# Designing a minibinder along a strand edge of a Listeria protein

The binder covered a surface made of an exposed beta strand, the loop that follows it, and a neighboring helical patch of aromatic and aliphatic side chains, with aspartates around the rim. That surface belongs to the target, a 6-phospho-N-acetylmuramidase C-terminal domain-containing protein from Listeria. Every structure and effect on binding here came from computation, so each is a plausible estimate rather than a measurement.

Target sequence, possibly one domain of the protein: MEKHRFASPYAATLELFSLAVDHVYIGDPALDPLHFPFWQNLAFDNTVSLEAELADFVPTPIKKHLIQGDQNRMDDARDLIRLEKSRICFNTLLLAVRQTTSRPVGTITIDNQKYGRYSGEICITKVSLEANEKINCIGQIKPSYLDCLPYISAGQKIKLRFN

Starting binder, 71 residues: RTRIAAFPSRDQPDAAQVFITPEVGDRRINRSFLLGRRPTPEEVAAWRYDPARDVLLDADGRVVADLRELN

A model of the two together, with the target as the first chain:
């Protein structure tokens, strides 16, 4: 018998959708008022919401972009969610090298000035990756949402919520 | 093609909050509503969308919700 971890009801719903189970009834305690917008975004906009933390040094336009939403690129990477619009929005920032540490699962990153014209892409790691001098670590998906990451497939829209 | 996610209502103990995507990919027709009873998982699994009438039907063909009234 297949055994699913007891992830949050949200991650469980994403898993069922990936298995083509399209009618889902989630029992107690399914609807937290704090997370009602997450269910609305999923149901109405096919947008997965993830709670995360972002480092204080991260510029406000980057934080606003993550709140407003982006989508995983159609050329889906095995190890990374790569936010489709991020490089176009941020390639002119040429961010200084900062926090180029190892990237555990769920690390939010942005490519720094060492990437040159390709700088500014924002990614979220799906696996643990080694440090890279061209990549700044700027935040982390909260542990309770890490189980959602495997279901962020090609083109999947996502939004982040901080706090 | 139709997605349904239903949850017990927190504010009304005998109700369920229902989110419906009648056709995946067409966000204009997405709706949510409060059902005045709590369905079973088997009931929800059997619900189906009728695009001709824009209604959600149960296994017996009875109208669970008239989605036109939710616009």
């Amino acid at each position: 018998m297949e055994k699913h971890r007891f992830a949050s009801p949200y991650a469980a719903t994403l898993e069922l959708f990936s298995l083509a189970v399209d009618h889902v009834y989630i029992g107690d305690p399914a609807l937290d008022p704090l997370h009602f917008p997450f269910w609305q975004n999923l149901a109405f906009d096919n947008t997965v919401s993830l709670e995360a933390e972002l480092a204080d040094f991260v510029p406000t336009p980057i934080k606003k972009h993550l709140i407003q939403g982006d989508q995983n690129r159609m050329d889906d990477a095995r190890d990374l969610i790569r936010l489709e619009k991020s490089r176009i929005c941020f390639n002119t920032l040429l961010l200084a090298v900062r926090q180029t540490t190892s990237r555990p699962v769920g690390t939010i990153t942005i490519d720094n000035q060492k990437y040159g014209r390709y700088s500014g892409e924002i990614c979220i790691t799906k696996v643990s990756l080694e440090a890279n001098e061209k990549i700044n670590c700027i935040g982390q998906i909260k542990p309770s949402y890490l189980d959602c990451l495997p279901y962020i497939s090609a083109g999947q829209k996502i939004k982040l919520r901080f706090n | 093609r139709t997605r349904i996610a239903a949850f017990p209502s927190r504010d009304q103990p005998d109700a369920a909050q229902v989110f419906i995507t009648p056709e995946v990919g067409d966000r204009r027709i997405n709706r949510s509503f409060l059902l005045g009873r709590r369905p079973t998982p088997e009931e929800v699994a059997a619900w189906r969308y009728d695009p001709a009438r824009d209604v959600l039907l149960d296994a017996d063909g009875r109208v669970v919700a008239d989605l036109r009234e939710l616009n």

In the starting model, the binder's first strand paired with target D22, V24 and I26 through backbone hydrogen bonds. Its second and third strands faced the target helices, while its own short helix lay against target H23 and Y25. Each mutant was made from the best design so far, called the baseline, and compared with it. All edits were to the binder.

## The acidic rim

The first edit, R3E, replaced a first-strand arginine that lay against target F17 and formed a salt bridge with target D22. The model suggested that R3E probably left the binder holding the target less tightly. No reliable pose emerged, but a glutamate here would lose the salt bridge and could repel D22. The starting design remained the baseline.

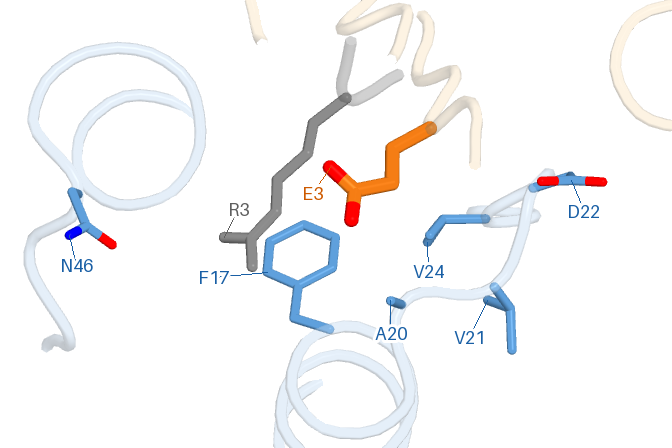
R3E near target F17 and D22, with the old side chain in gray, the new one in orange and target residues in blue. Throughout, dashed lines are the polar contacts of just the one model drawn; some don't hold up in repeat predictions, and the text doesn't count them.

R27E and N30D both changed the third strand. Binder R27 had made a salt bridge with target D45, and binder N30 had touched target F44 and hydrogen-bonded to its backbone. This mutant seemed, in the prediction, to bind less strongly than the baseline and was dropped. Its placement was uncertain. Two new carboxylates near D45 could have been repulsive, though neither edit was tested alone.

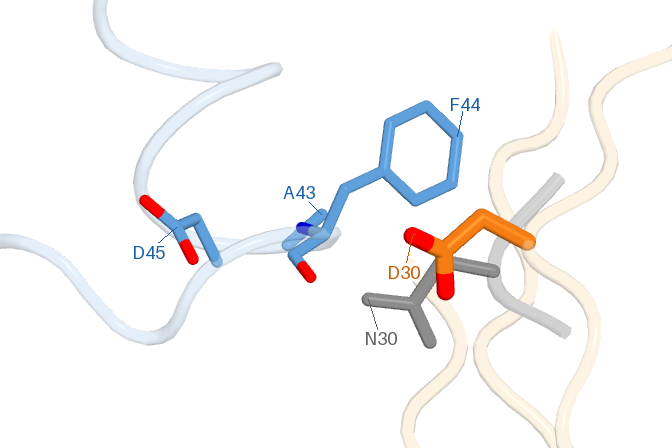
N30D beside target A43, F44 and D45.

## The paired strand and its flanks

P8I and P41F replaced two prolines. Binder P8, in the first strand, had rested on target Y25, G27 and A30, and binder P41, in the helix, also met Y25. For predicted binding, the pair was harmful, and it was not kept. The model could not place the mutant with confidence. Larger side chains may have crowded Y25, or the backbone may have needed the rigidity of proline.

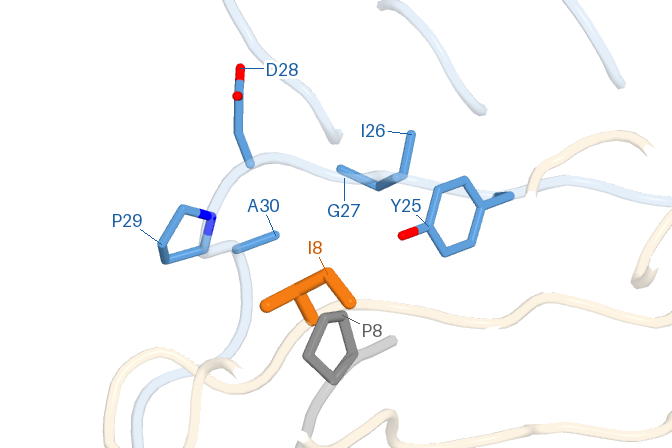
P8I alongside target Y25, G27 and A30.

A5L enlarged a first-strand alanine that only grazed target V24, and G36P changed a loop glycine with no lasting target contact. With both in place, the binder was predicted to bind more tightly, and this mutant became the baseline. Binder L5 now reached target F17, V24, I26, W39 and A43, while P36 still made no regular contact. Filling the hydrophobic pocket between the target's strand and helices was the likeliest explanation, although proline may also have helped by stiffening the loop.

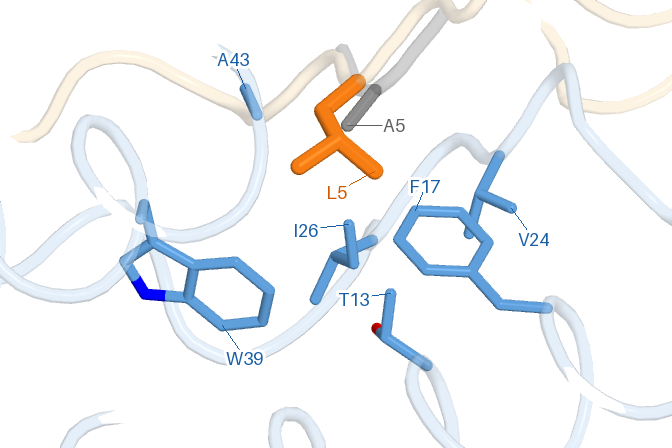
A5L among target F17, V24, I26, W39 and A43.

A6L enlarged the next alanine, which hydrogen-bonded through its backbone to target V24 and I26 and touched target Y25. In the model, A6L probably loosened binding, so alanine stayed. Leucine kept the same contacts, but its neighbors shifted. Binder P39 traded packing on Y25 for a backbone hydrogen bond, and binder R3 gained packing on target D22. Meanwhile, binder T2 lost a hydrogen bond to target H23, and binder V44 lost its packing there. The extra bulk apparently disturbed an already occupied space.

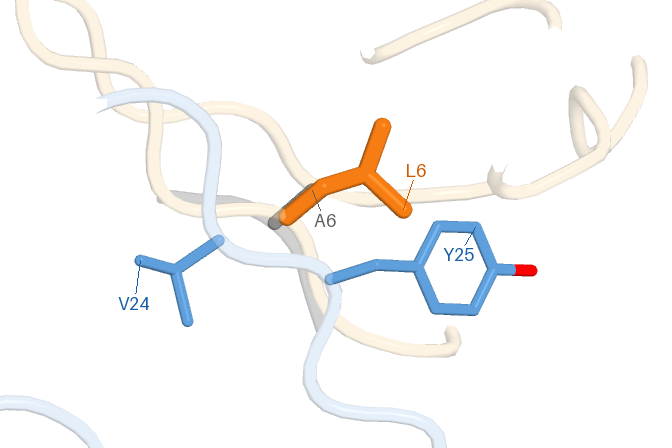
A6L next to target V24 and Y25.

F7D and P39E introduced two acids. Binder F7 had lain against target I26, L31 and W39, and binder P39, in a loop, against target Y25. The mutant appeared to bind far less strongly than the baseline in the computation and was discarded. It had no dependable pose. Swapping a phenyl ring for a charge among hydrophobic side chains would be costly, but P39E may have contributed too.

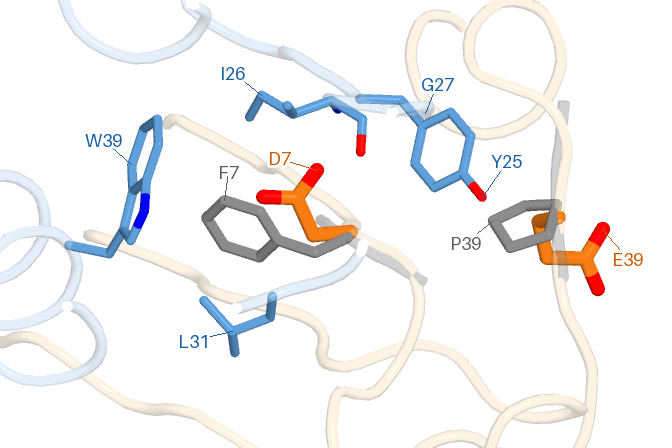
F7D and P39E, with the mutant laid onto the earlier design's pose, near target Y25, I26, L31 and W39.

F19Y added a hydroxyl to a second-strand ring that contacted target F36, Q40, A43 and F44. With it came V44R, at a binder helix residue that touched target H23 and Y25 and made a backbone hydrogen bond to H23. Together they were very harmful to modelled binding, and the baseline stood. No trustworthy complex was obtained. Either a buried hydroxyl or a long, charged replacement for the compact valine could have been responsible.

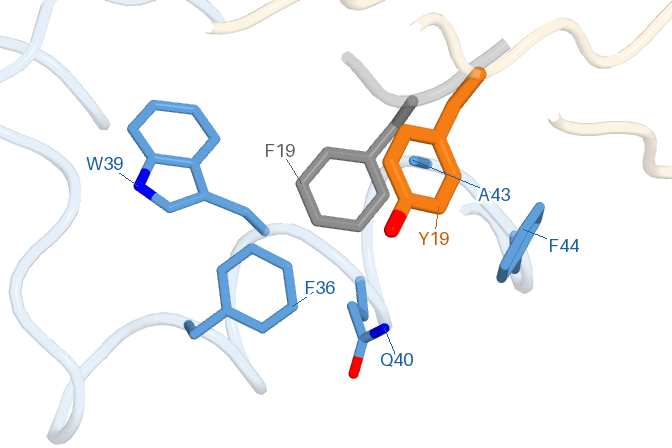
F19Y facing target F36, Q40, A43 and F44.

L5F changed the leucine in the pocket formed by target F17, V24, I26, W39 and A43, while R10V shortened a loop arginine that touched target L31 and P33. Once these edits were made, the binder was expected to bind more loosely, and both were set aside. Binder F5 reached target L42 but lost V24, and binder V10 touched only target A30. The rigid ring may have fitted the pocket less well, or the loop may have missed the arginine's reach.

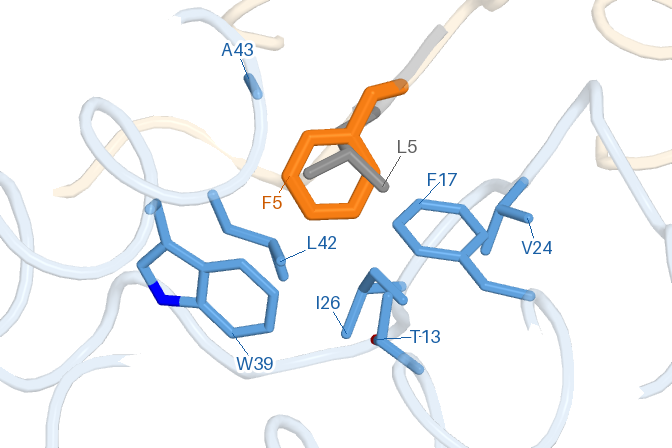
L5F surrounded by target F17, V24, I26, W39, L42 and A43.

## The helix end at target A43 and F44

T21L and W47E altered two hydrogen-bonding residues. Binder T21, in the second strand, had bonded to the backbone of target A43, and binder W47, in a loop, had made a backbone bond to target H23. By the prediction, the pair probably weakened binding greatly, and it was not retained. The pose was too uncertain to interpret. Leucine cannot make threonine's side-chain bond, and removing tryptophan may have unsettled the binder's own packing, but the effects could not be separated.

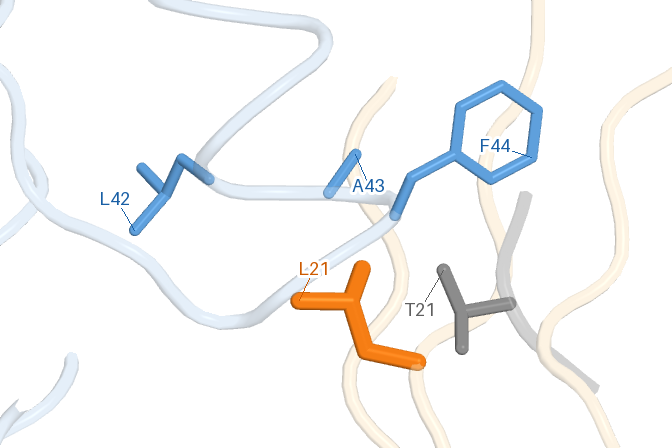
T21L close to target L42, A43 and F44.

P22A replaced a second-strand proline that had no persistent contact with the target. This mutant seemed to bind more strongly than the baseline in the model and took its place. Alanine made no persistent contact either. Elsewhere, binder R3 gained packing on target D22, binder S32 touched target F44, and binder R28 hydrogen-bonded to the F44 backbone, while binder T2 lost its bond to target H23. The benefit was presumably indirect: proline lacks an amide hydrogen and restricts the backbone, so removing it may have let the strands settle better.

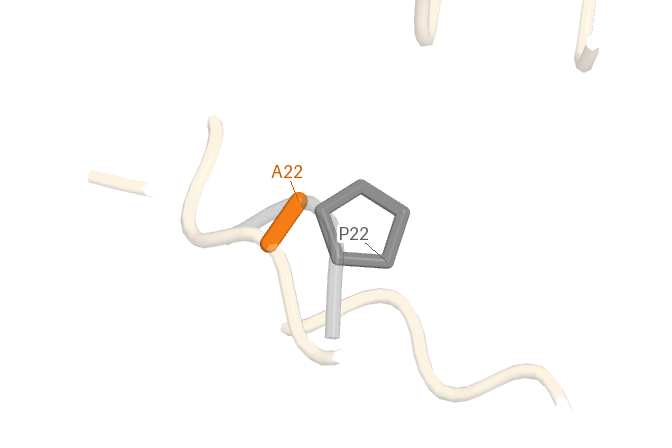
P22A, with no target residue near enough to be drawn.

T21L was next combined with I29V. Binder T21 still bonded to the backbone of target A43, whereas binder I29, in the third strand, had no stable target contact. The combination was highly detrimental to computed binding and was dropped. Binder L21 touched A43, and V29 stayed clear of the target. Farther away, binder P8 lost its packing on target A30 and its backbone bond to target L31, and binder Q17 left target F36. This suggested that the sheet had shifted in these surroundings.

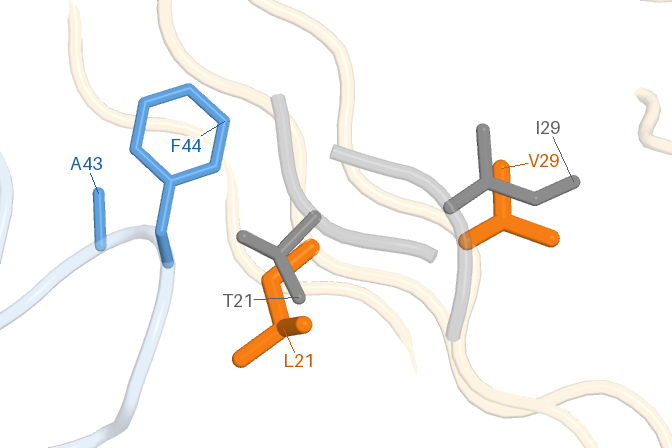
T21L and I29V, shown with target A43 and F44.

T21I put a branched side chain in place of the same threonine, and P39R replaced the loop proline resting on target Y25. Carrying both, the binder was predicted to hold the target much more loosely, so the baseline was unchanged. Binder I21 met target A43 and F44, R39 made a backbone bond to Y25, and R28 gained a bond to the A43 backbone. However, binder P8 lost target A30, and binder W47 lost its bond to target H23. The new contacts apparently did not make up for those lost.

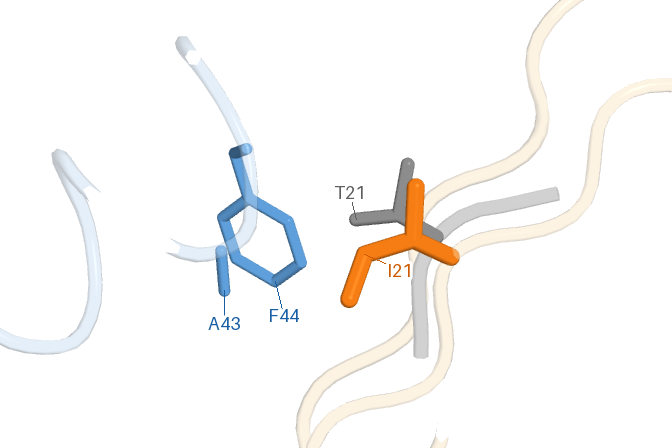
T21I against target A43 and F44.

L5H changed the pocket leucine, then touching target F17, V24 and A43. R28L removed a third-strand arginine that bonded to the backbone of target F44 but also lay near the positively charged target K157. In the model, these edits probably left binding far weaker, and neither was kept. Binder H5 contacted target F17, L42 and A43, L28 only brushed F44, and binder R10 lost a salt bridge to target D32. A polar ring in the pocket and the lost hydrogen bond may have outweighed any relief from charge repulsion.

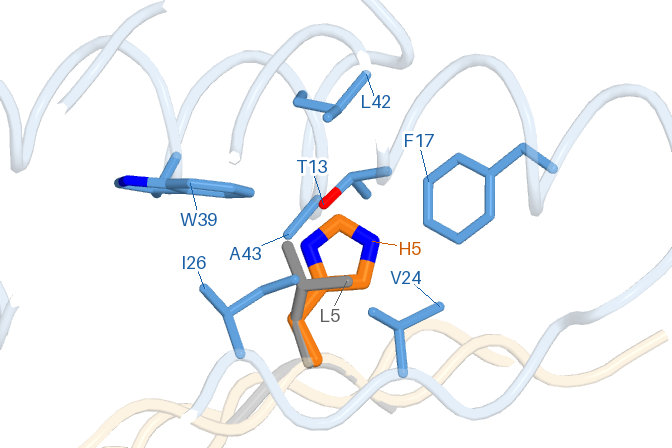
L5H within reach of target F17, V24, L42 and A43.

## Across the face, from target H23 to F44

A45R lengthened a binder helix residue whose backbone hydrogen-bonded to target H23. The mutant appeared to have about the same predicted affinity as the baseline, which was retained. Arginine kept that bond and added no contact, as might be expected where the main chain does the work.

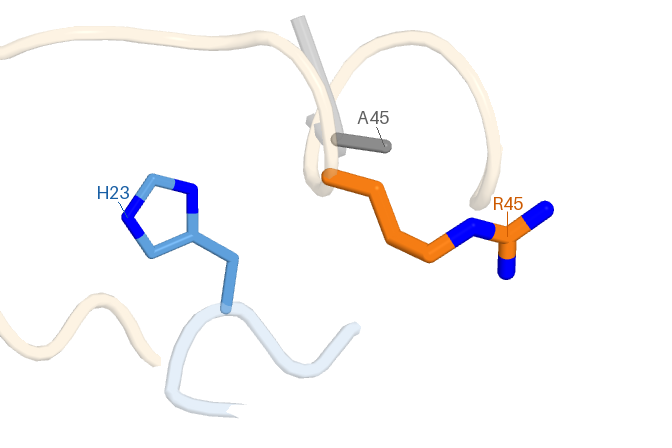
A45R beside target H23.

P8G removed the proline that rested on target Y25, G27 and A30 and shared a backbone bond with target L31. N30Q extended the binder asparagine touching target F44. For modelled binding, the pair was severely damaging and was abandoned. The binder took a different pose, with G8 skimming target L16, H23 and V24, and Q30 skimming target E15 and L19. Glycine's flexibility and lack of a side chain may have released the strand, though N30Q could have shared the blame.

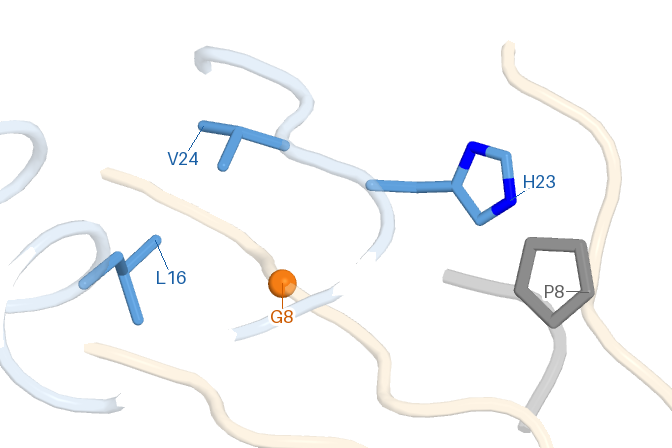
P8G, with the old binder laid onto the new pose, near target L16, H23 and V24.

F19L and T21L changed two neighbors on the second strand. Binder F19 had contacted target F36, Q40, A43 and F44, and binder T21 had bonded to the A43 backbone. With the two leucines, the binder was predicted to bind more tightly, making this the new baseline. Binder L19 turned to target L31, while L21 covered A43 and F44. Binder R3 now touched A43 and bonded to its backbone, and binder F7 gained target A30. Binder A6 and P8 lost contact with target Y25, and P8 lost its bond to L31.

Every earlier mutant with a larger residue at binder position 21 had kept F19 and fared badly. Shrinking F19 may therefore have made room for L21, with R3 taking over the bond to A43. F19L was never tested alone, so this coupling remained an inference.

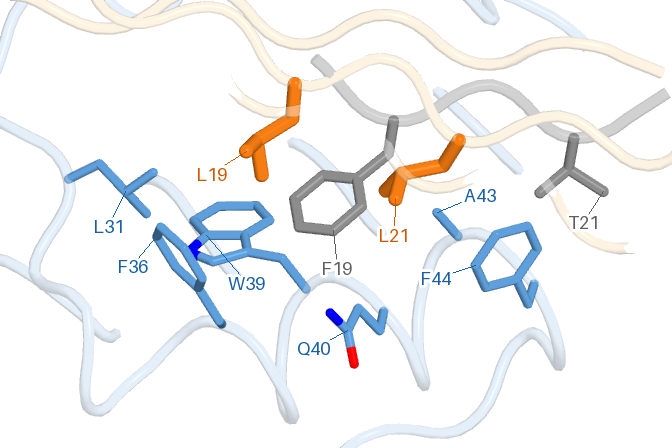
F19L and T21L facing target L31, F36, A43 and F44.

T2V and I29V changed two peripheral residues: binder T2 grazed target D22 and H23, and binder I29 grazed target F44. The prediction was that they probably left binding about as tight as before, and they were not carried forward. Both valines made the same glancing contacts, suggesting that little depended on these side chains in this design.

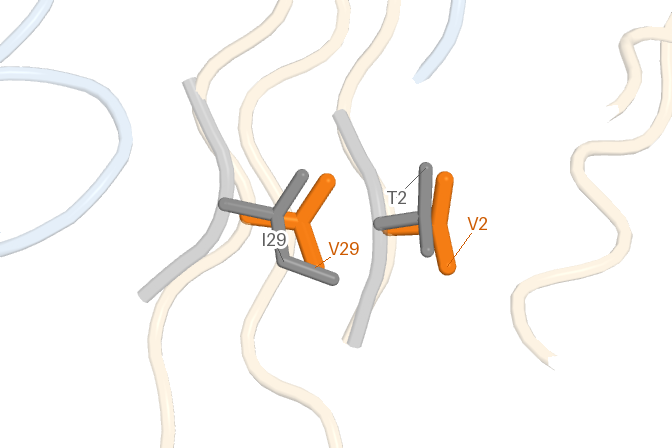
T2V and I29V, with no target residue close enough to appear.

A45Q replaced the binder alanine whose backbone bonded to target H23. This mutant seemed, by computation, to bind about as strongly as the baseline, so alanine stayed. Glutamine preserved the bond, as arginine had, again pointing to a role for the backbone alone.

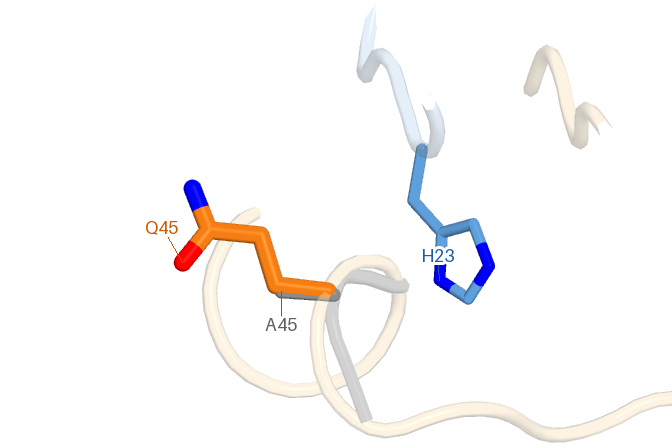
A45Q adjacent to target H23.

## The whole interface

The best design carried A5L, F19L, T21L, P22A and G36P. Its predicted binding was far better than that of the start, and its interface was modelled with confidence.

Final binder: RTRILAFPSRDQPDAAQVLILAEVGDRRINRSFLLPRRPTPEEVAAWRYDPARDVLLDADGRVVADLRELN

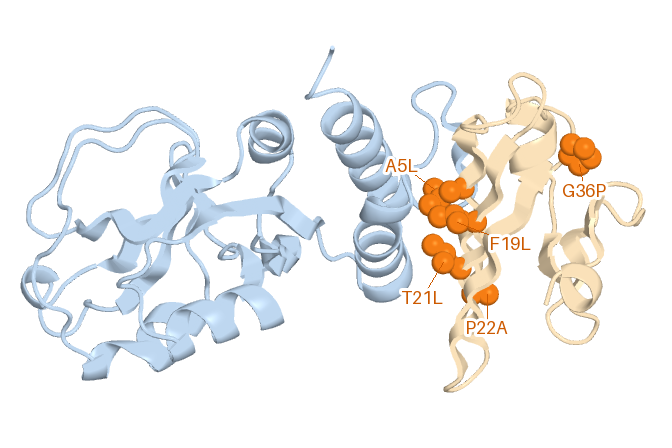
The final complex, with the target in pale blue, the binder in pale orange and side chains that differ from the start as orange spheres.

The predictions favored a strand paired with target D22, V24 and I26 through the backbones of binder positions 4 and 6, with a small side chain at 6. They favored leucine at binder position 5, in the pocket by target F17, V24 and W39, along with phenylalanine at 7 and proline at 8 against the target's strand and loop. Leucines at binder positions 19 and 21 were favored as a pair, covering target L31, A43 and F44, as was alanine over proline at 22.

At the rim, the final model placed binder R3, R10 and R28 opposite target D22, D32 and D45, respectively. Binder P41 and V44 covered target Y25, while the backbones of 44, 45 and 47 bonded to target H23, and position 45 tolerated long polar side chains.

The clearest things to avoid, by these predictions, were an acid at binder position 3 and extra bulk at 6. Evidence from paired edits also argued against acids near target D45, polar side chains in the hydrophobic center, replacing the prolines around target Y25, and enlarging binder position 21 while phenylalanine remained at 19.